Mutating a minibinder against NusB

The target is the transcription antitermination protein NusB from Alphaproteobacteria.

Target sequence: MSDPSQEAASDRRARLRRSARLSAVQALYQMETSGSGAKAVVKEFRDHRFGYEDEPGDYVETDEDFFENLVTGIVSIQADVDKRISGVLKEGWKLSRLDATVRAILRAGGYELIARKDVPPAVVINEYVDVAHAFFEGTEPGFVNATLDALAKQVRDA

Starting binder sequence: MGIFSFLSGDKAKRMERRVERIIKNLSEEEKKEAYELIRRLAKKRIEKGSDEIIDVVAHYATPKPKNPKQQRQFEKYLRRRLK

Structure prediction before any mutation:
């Protein structure tokens, strides 16, 4: 029987990172639509978006350091991330023409596949397909899955 | 000058374009609410309020996860920023 304390800590860590991934997608979307830079958006999220720990029911428990690492990491290599995503899209498809939320999901997932080798590719893909399901009822999660799977085959020896 | 008349002419125009881009895909009802948020924030006389206004409007226009708990947290953010 597993140690409940250890299992609870592992579950919490996964939940906090899932929240951070969703928040990173929203931050990328906000950067694109508002024109704000990564540092400004990260600060706004940390100062206001996640709420205040001393206000019960207000705080959104999130791995804020992981969130910040995602956002700043994505931006630091965005040109390479965009190029590799574009390379696996079907002929005639352009990253710039995708739904802005789908683009943010692909950029965040693509970044993790390229730069965060500490996370298995199947886990990364599953997490960002789940993010897509959080926002979309249609074909978008399947598209995210296929695109990130193709990207993983290029950048990971899966 | 519209809703950003408290800003200089060039700054007002840049803010108007940023807001238009942020709210572009919102419904007419959502656009009406976004402009109401701007008016409320402008009344707070925020010295660096153009960035705060953009942050709040961008948050409002950001796609919301379907989960009810996350939607409630989304609404709590708006209440906090409008205080």
């Amino acid at each position: 029987m597993s140690d409940p304390s250890q299992e609870a800590a592992s579950d919490r860590r996964a939940r906090l990172r899932r929240s951070a991934r969703l928040s990173a997608v929203q931050a990328l979307y906000q950067m694109e639509t508002s024109g704000s830079g990564a540092k400004a958006v990260v600060k706004e999220f940390r100062d206001h978006r996640f709420g205040y720990e001393d206000e019960p029911g207000d705080y959104v428990e999130t791995d804020e350091d992981f969130f910040e690492n995602l956002v700043t990491g994505i931006v630091s290599i965005q040109a390479d991330v965009d190029k590799r995503i574009s390379g696996v899209l079907k002929e005639g498809w352009k990253l710039s023409r995708l739904d802005a939320t789908v683009r943010a999901i692909l950029r965040a997932g693509g970044y993790e596949l390229i730069a965060r080798k500490d996370v298995p590719p199947a886990v990364v893909i599953n997490e960002y397909v789940d993010v897509a399901h959080a926002f979309f009822e249609g074909t978008e999660p399947g598209f995210v899955n296929a695109t990130l799977d193709a990207l993983a085959k290029q950048v990971r020896d899966a | 000058m519209g809703i950003f008349s408290f800003l200089s002419g060039d700054k007002a125009k840049r803010m108007e374009r940023r807001v238009e881009r942020i709210i572009k895909n919102l419904s007419e009802e959502e656009k009406k609410e976004a402009y109401e948020l701007i008016r409320r924030l402008a009344k707070k006389r925020i010295e660096k309020g153009s960035d705060e206004i953009i942050d709040v409007v961008a948050h409002y226009a950001t796609p919301k996860p379907k989960n009810p708990k996350q939607q409630r947290q989304f609404e709590k953010y708006l209440r906090r920023r409008l205080k």

All structures and binding outcomes here are computed predictions, not measurements.

The first variant mutates the binder at Asp55→Asn in helix 3 and Lys76→Arg in helix 4, which seems to help predicted binding. Asp55 sits uncomfortably near the like charge of the target's Glu44, whereas neutral Asn hydrogen-bonds to it. Arg76 trades the lysine's hydrogen bond to the backbone of target Gly57 for a salt bridge with target Asp58. Both changes suit an acidic surface, though their contributions cannot be separated. This variant becomes the template, the best design so far, on which further mutations are made and judged.

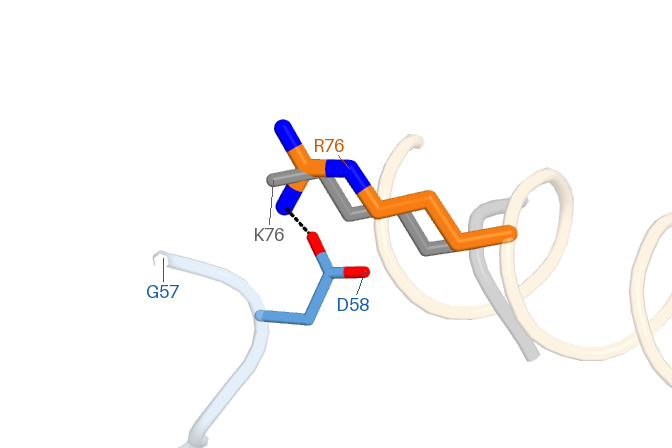
Lys76→Arg beside target Gly57 and Asp58, with the old side chain gray, the new one orange and target residues blue. The close-ups each come from a single predicted structure, whose polar contacts are dashed; a bond that most other predictions lack is treated as absent in the text.

Next come Arg18→Tyr in helix 1 and Ala61→Gly in helix 3. Per the model, they probably lower affinity sharply, and the binder has no reliable placement. Arg18 hydrogen-bonds to the target's Ser36 and Ser34 backbone, while Ala61 only grazes target Tyr29. A rigid ring may fit poorly here, or glycine may destabilize the helix. The template stays.

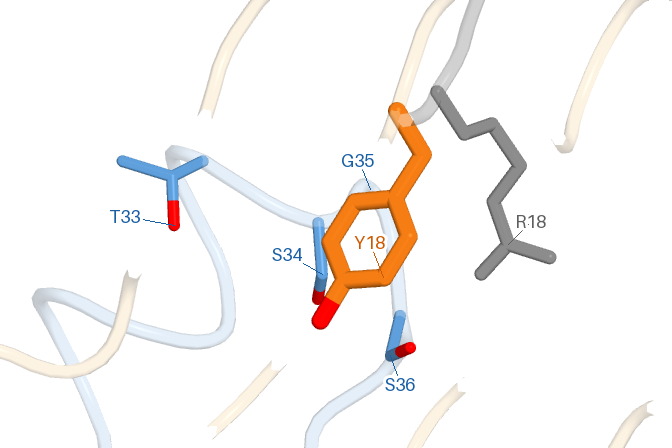
Arg18→Tyr laid onto the template's pose, near target Thr33, Ser34, Gly35 and Ser36.

Pro63→Asp, in the loop between helices 3 and 4, with Arg80→Gln in helix 4 is predicted to be strongly affinity-reducing, leaving the complex uncertain. Pro63 nestles against the target's Tyr29 and Phe135, an unwelcoming spot for a carboxylate. Gln also lacks the charge with which Arg80 pairs with target Asp54 and Glu55. Either could be costly, and both are discarded.

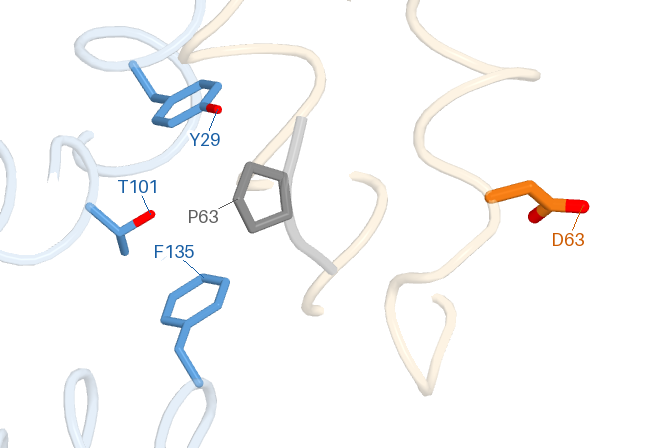
Pro63→Asp laid onto the template's pose, near target Tyr29, Thr101 and Phe135.

With Arg18→Val and Arg76→Ala, the binder's modelled hold is neither tighter nor looser. Val18 rests against target Ser34 without the arginine's hydrogen bonds, and Ala76 gives up the salt bridge to target Asp58. Meanwhile, the binder's Arg21 and Arg80 find new hydrogen bonds to the target backbone, which may compensate. Neither replaced arginine looks indispensable, but the template is unchanged.

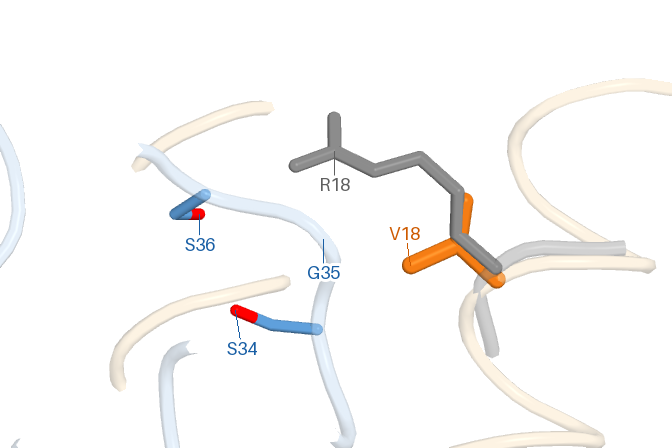
Arg18→Val beside target Ser34, Gly35 and Ser36.

The combined effect of Ile22→His, Lys64→Pro, Arg80→Asn and Arg81→His is predicted to be very unfavorable, and no dependable complex emerges. In the template, Ile22 of helix 1 leans on target Thr33 and Ser34, and loop residue Lys64 is peripheral. Arg80 and Arg81 in helix 4 form salt bridges, the latter with target Glu44. Losing these charges is a plausible cause, but the blame cannot be apportioned. None is kept.

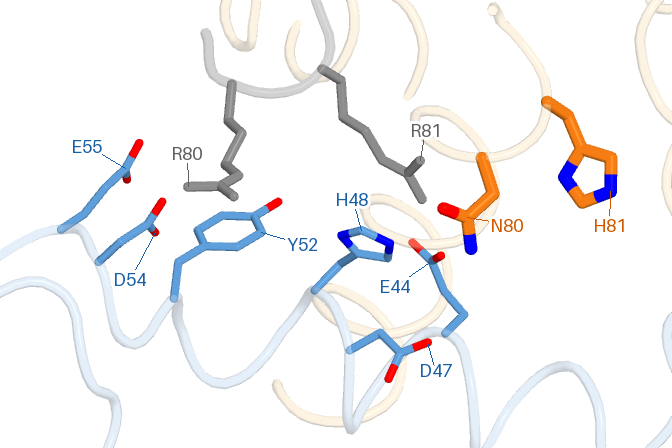
Arg80→Asn and Arg81→His laid onto the template's pose, near target Glu44, His48, Tyr52, Asp54 and Glu55.

Lys66→Val in the loop, paired with Arg80→Leu, seems to hurt predicted binding. Val66 retains the backbone hydrogen bond to target Ala134, but loses the salt bridge to target Glu137 and the hydrogen bond to the His133 backbone. Leu80 still touches target Tyr52 without pairing with the nearby acids. Nonpolar contact apparently cannot replace these charged interactions, so the template stands.

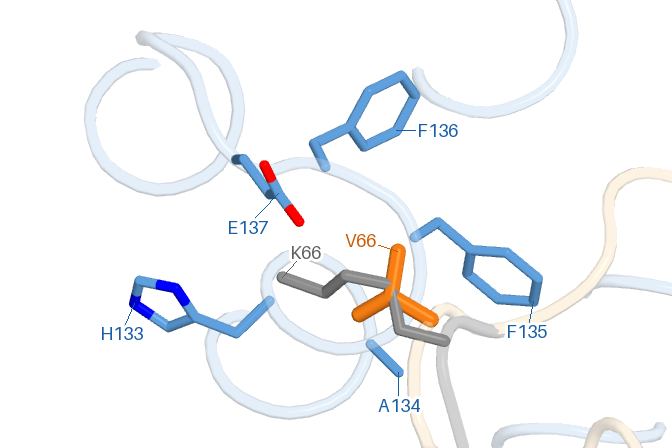
Lys66→Val beside the target stretch from His133 to Glu137.

For Asn55→Phe with Arg81→Leu, the model suggests much lower affinity. Phe55 lies against the target's Ala40 and Glu44 but cannot hydrogen-bond to the carboxylate. Leu81 makes no lasting contact, where arginine engaged both Glu44 and target His48. Stripping Glu44 of these polar partners probably explains much of the loss, and the variant is dropped.

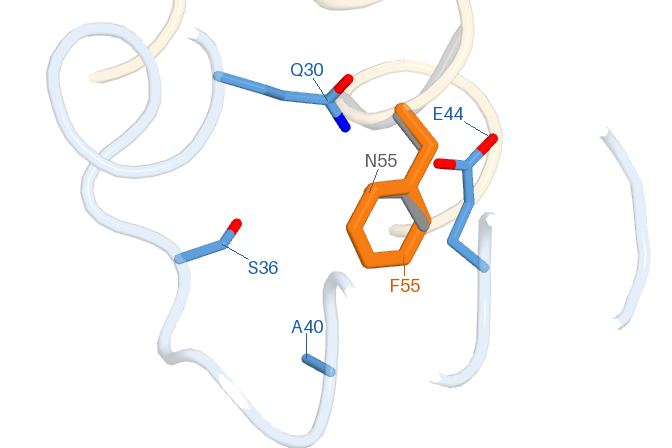
Asn55→Phe among target Gln30, Ser36, Ala40 and Glu44.

Pro65→Gly in the loop, again with Arg81→Leu, is computed to be strongly affinity-reducing, with no trustworthy binding position. Pro65 covers a hydrophobic patch formed by the target's Leu22, Ala134 and Phe135. Glycine would leave it bare and make the loop more flexible, although Leu81 could also account for the result. The template stays.

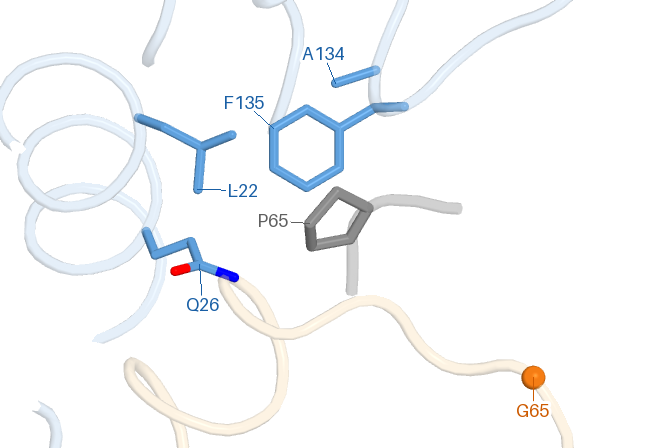
Pro65→Gly laid onto the template's pose, near target Leu22, Gln26, Ala134 and Phe135.

His59→Gln in helix 3 and Pro65→Ile leave the predicted hold far looser and the binder's position unresolved. His59 lies against target Arg49 and hydrogen-bonds to it, a fit glutamine may not reproduce. Isoleucine is hydrophobic but lacks proline's backbone-restraining ring, so shape may matter as well as greasiness. Neither is retained.

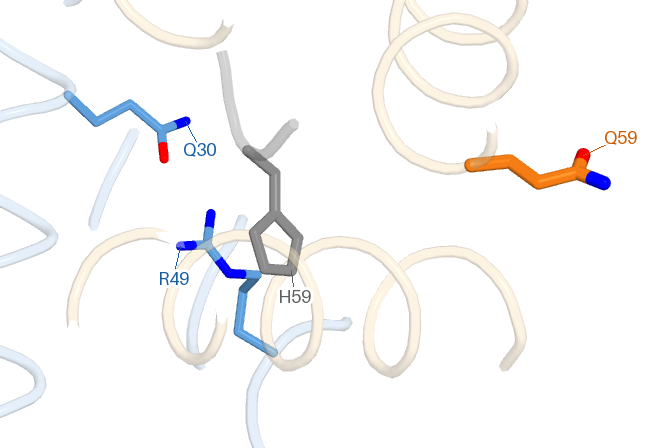
His59→Gln laid onto the template's pose, near target Gln30 and Arg49.

The effect of Pro65→Gly with Lys66→Asn is very unfavorable for computed binding, again without a credible complex. These loop neighbors together grip the target segment from His133 to Glu137. The mutations remove both the ring and the positive charge, plausibly releasing that segment, and the template is kept.

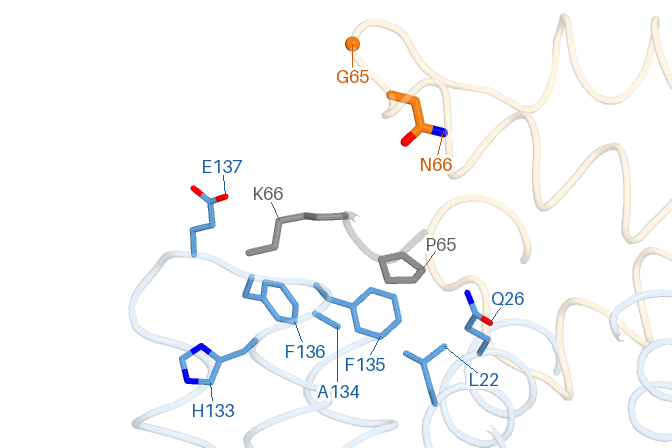
Lys66→Asn and Pro65→Gly laid onto the template's pose, near target Leu22, Gln26 and His133 through Glu137.

Together, Ser50→Gly, Lys64→Arg, Gln70→Tyr and Arg81→Lys seem to help predicted binding. In helix 4, Tyr70 reaches the hydrophobic target residue Val60, whereas glutamine only skimmed target Leu22 and Gln26. Lys81 exchanges the salt bridge with target Glu44 for a hydrogen bond to target His48. Position 50 in helix 3 stays out of contact, and position 64 remains marginal. The helix 4 changes offer the most visible explanation, but none is isolated. All four enter the template.

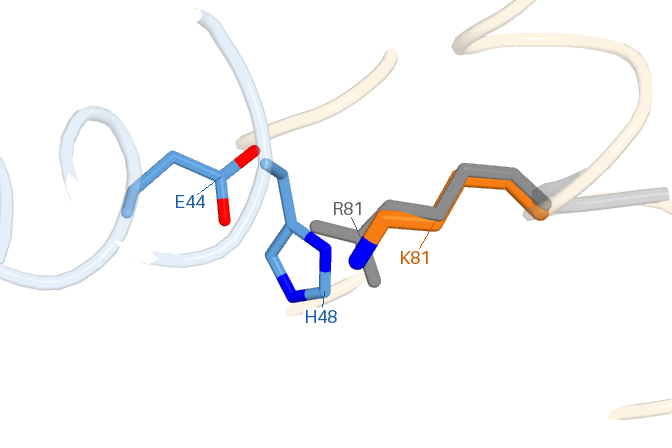
Arg81→Lys beside target Glu44 and His48.

According to the model, Ala58→Met in helix 3 with Arg80→Glu probably lowers affinity. Met58 keeps contact with target Gln30 and extends to Ser34, while the binder's Arg18 loses its hydrogen bonds in that area, perhaps through crowding. Glu80 largely leaves target Tyr52 and forfeits the salt bridge to target Glu55, bringing negative charge to an acidic loop. The pair is set aside.

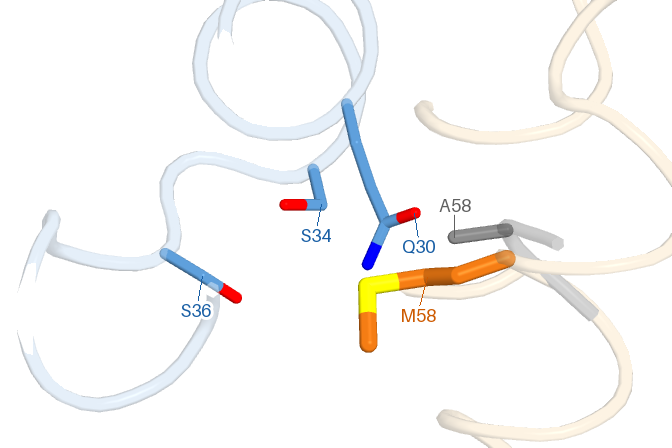
Ala58→Met beside target Gln30, Ser34 and Ser36.

The variant carrying Ile54→Val in helix 3 and the reversion Arg64→Lys is affinity-reducing in the modelled complex. Valine loses isoleucine's faint contact with target Ser34 and Ser36, and either residue at 64 merely brushes target Gln26 and Phe135. Such small differences do not clearly explain the result. The template keeps Ile54 and Arg64.

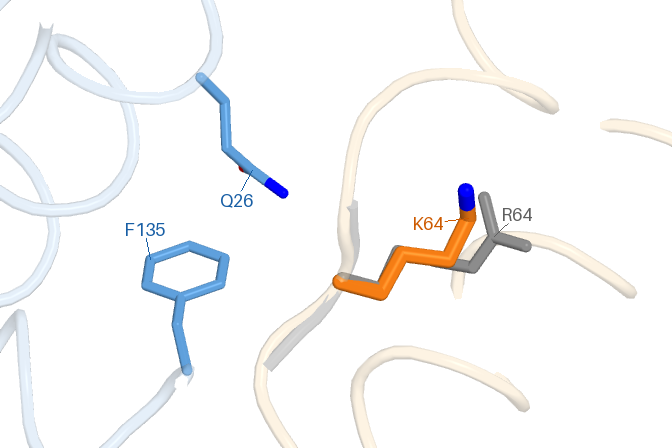
Arg64→Lys near target Gln26 and Phe135.

With Pro63→His and Arg80→Leu, the expected hold is far looser, and no convincing arrangement is found. Besides fitting against target Tyr29 and Phe135, Pro63 hydrogen-bonds through its backbone to target Gln26. Histidine may disturb this geometry, as aspartate may have done, but both were tried alongside the loss of Arg80. The template stays.

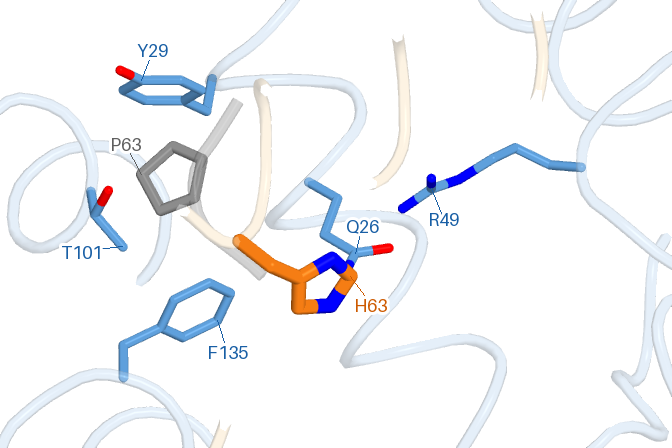
Pro63→His among target Gln26, Tyr29, Arg49, Thr101 and Phe135.

The effect of Ala34→Val and Arg45→Lys, both in the binder's helix 2, is predicted to be favorable. Neither position makes sustained contact with the target before or after, so the contacts offer no explanation. A subtle change in the binder's own fold is possible. Both mutations join the template.

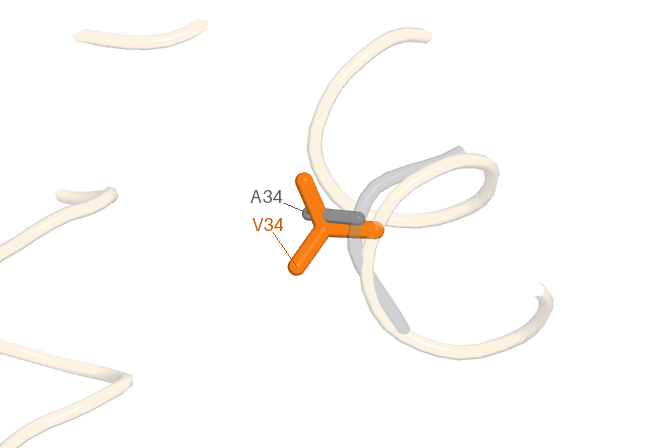
Ala34→Val, with no target residue close enough to be drawn.

Tyr77→Lys with Arg80→Phe, both in helix 4, seems to hurt predicted binding badly, and the binder cannot be placed with confidence. Tyr77 hydrogen-bonds to target Glu44 while resting against target His48 and Arg49. Lysine lacks that broad ring and would bring positive charge near Arg49. Phe80 replaces an arginine that now mainly contacts target Tyr52, and removes a charge near the acidic loop. Neither is adopted.

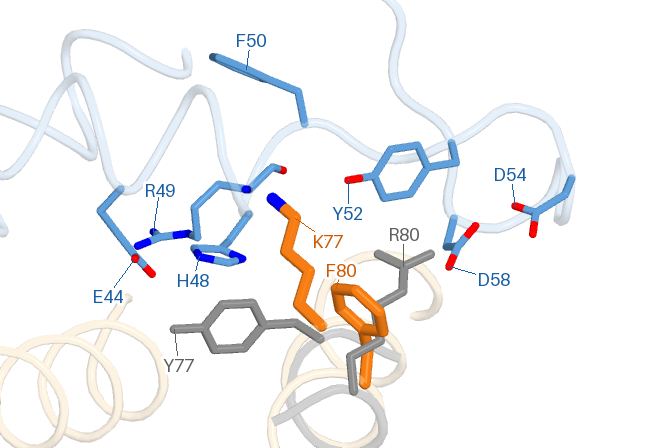
Tyr77→Lys and Arg80→Phe laid onto the template's pose, near target Glu44, His48, Arg49, Tyr52, Asp54 and Asp58.

In the model, Ala61→Lys, Lys66→Asn, Arg76→His and Tyr77→Trp probably lower affinity substantially. Asn66 keeps only the backbone hydrogen bond to target Ala134, losing the Glu137 salt bridge and the side chain's hydrogen bonds. His76 shifts to target Glu55 and abandons the bridge to target Asp58. Lys61 remains marginal, while Trp77 preserves tyrosine's contacts and adds target Tyr52. Since an earlier variant tolerated losing Arg76, position 66 is the leading suspect. The template is unchanged.

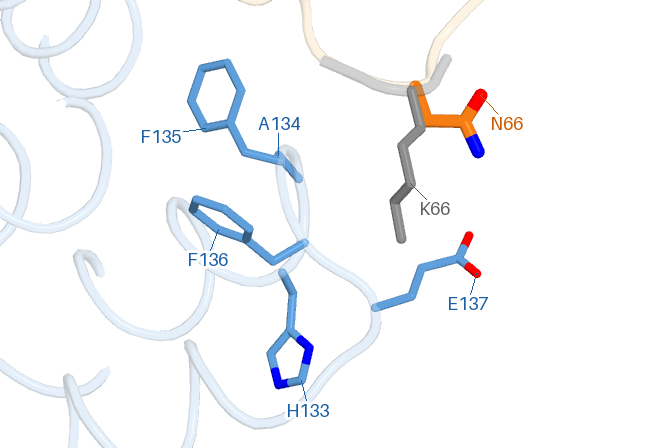
Lys66→Asn beside target His133, Ala134, Phe135, Phe136 and Glu137.

The Pro65→Gly and Lys81→Leu variant is predicted to be strongly affinity-reducing, with its placement left in doubt. It removes the ring covering target Leu22, Ala134 and Phe135, along with the amine that hydrogen-bonds to target His48. This echoes the same substitutions on an earlier template, and neither is kept.

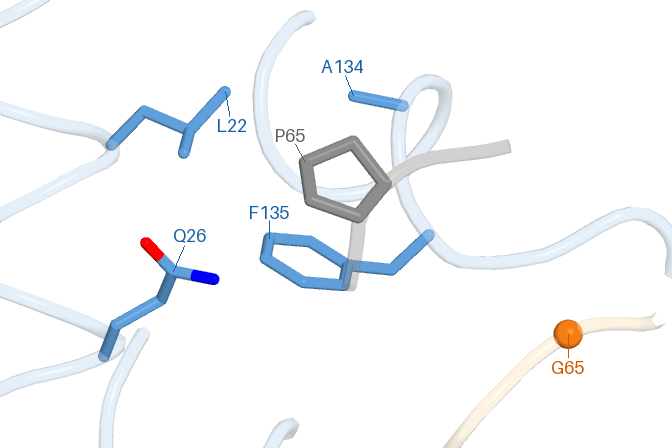
Pro65→Gly laid onto the template's pose, near target Leu22, Gln26, Ala134 and Phe135.

The best design overall is therefore the template carrying Ala34→Val, Arg45→Lys, Ser50→Gly, Asp55→Asn, Lys64→Arg, Gln70→Tyr, Lys76→Arg and Arg81→Lys. It is predicted to bind far better than the starting binder, with a confidently modelled interface.

Final binder sequence: MGIFSFLSGDKAKRMERRVERIIKNLSEEEKKEVYELIRRLAKKKIEKGGDEIINVVAHYATPRPKNPKYQRQFERYLRRKLK

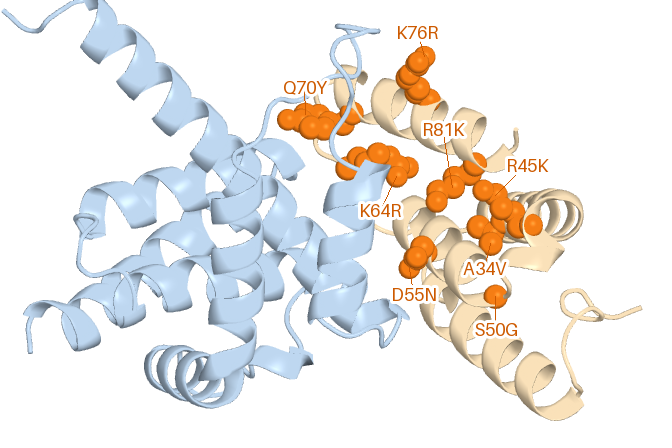
The final complex, with the target pale blue, the binder pale orange and side chains that differ from the start as orange spheres.

The predictions favor a binder whose loop fits the target's hydrophobic patch while helices 3 and 4 meet its polar, largely acidic surface. In the loop, they favor Pro63 against target Tyr29 and Phe135, Pro65 over target Leu22, Ala134 and Phe135, and a long cationic side chain at 66 for target Glu137 and the nearby backbone. Every variant replacing one of these fares worse, though always with accompanying mutations.

In helix 3, the favored residues are a neutral hydrogen-bond donor at 55 for target Glu44, a small side chain at 58 beside target Gln30, and His59 against target Arg49. In helix 4, they are an aromatic donor at 77 spanning target Glu44, His48 and Arg49, Arg80 beside target Tyr52 and its acidic neighbors, and a basic residue at 81 near His48. Binder positions 18 and 76 appear more forgiving.

The predictions argue against replacing the loop prolines, pointing acidic side chains at the target's acids, and exchanging the polar residues at binder positions 55, 66, 80 and 81 for hydrophobic ones.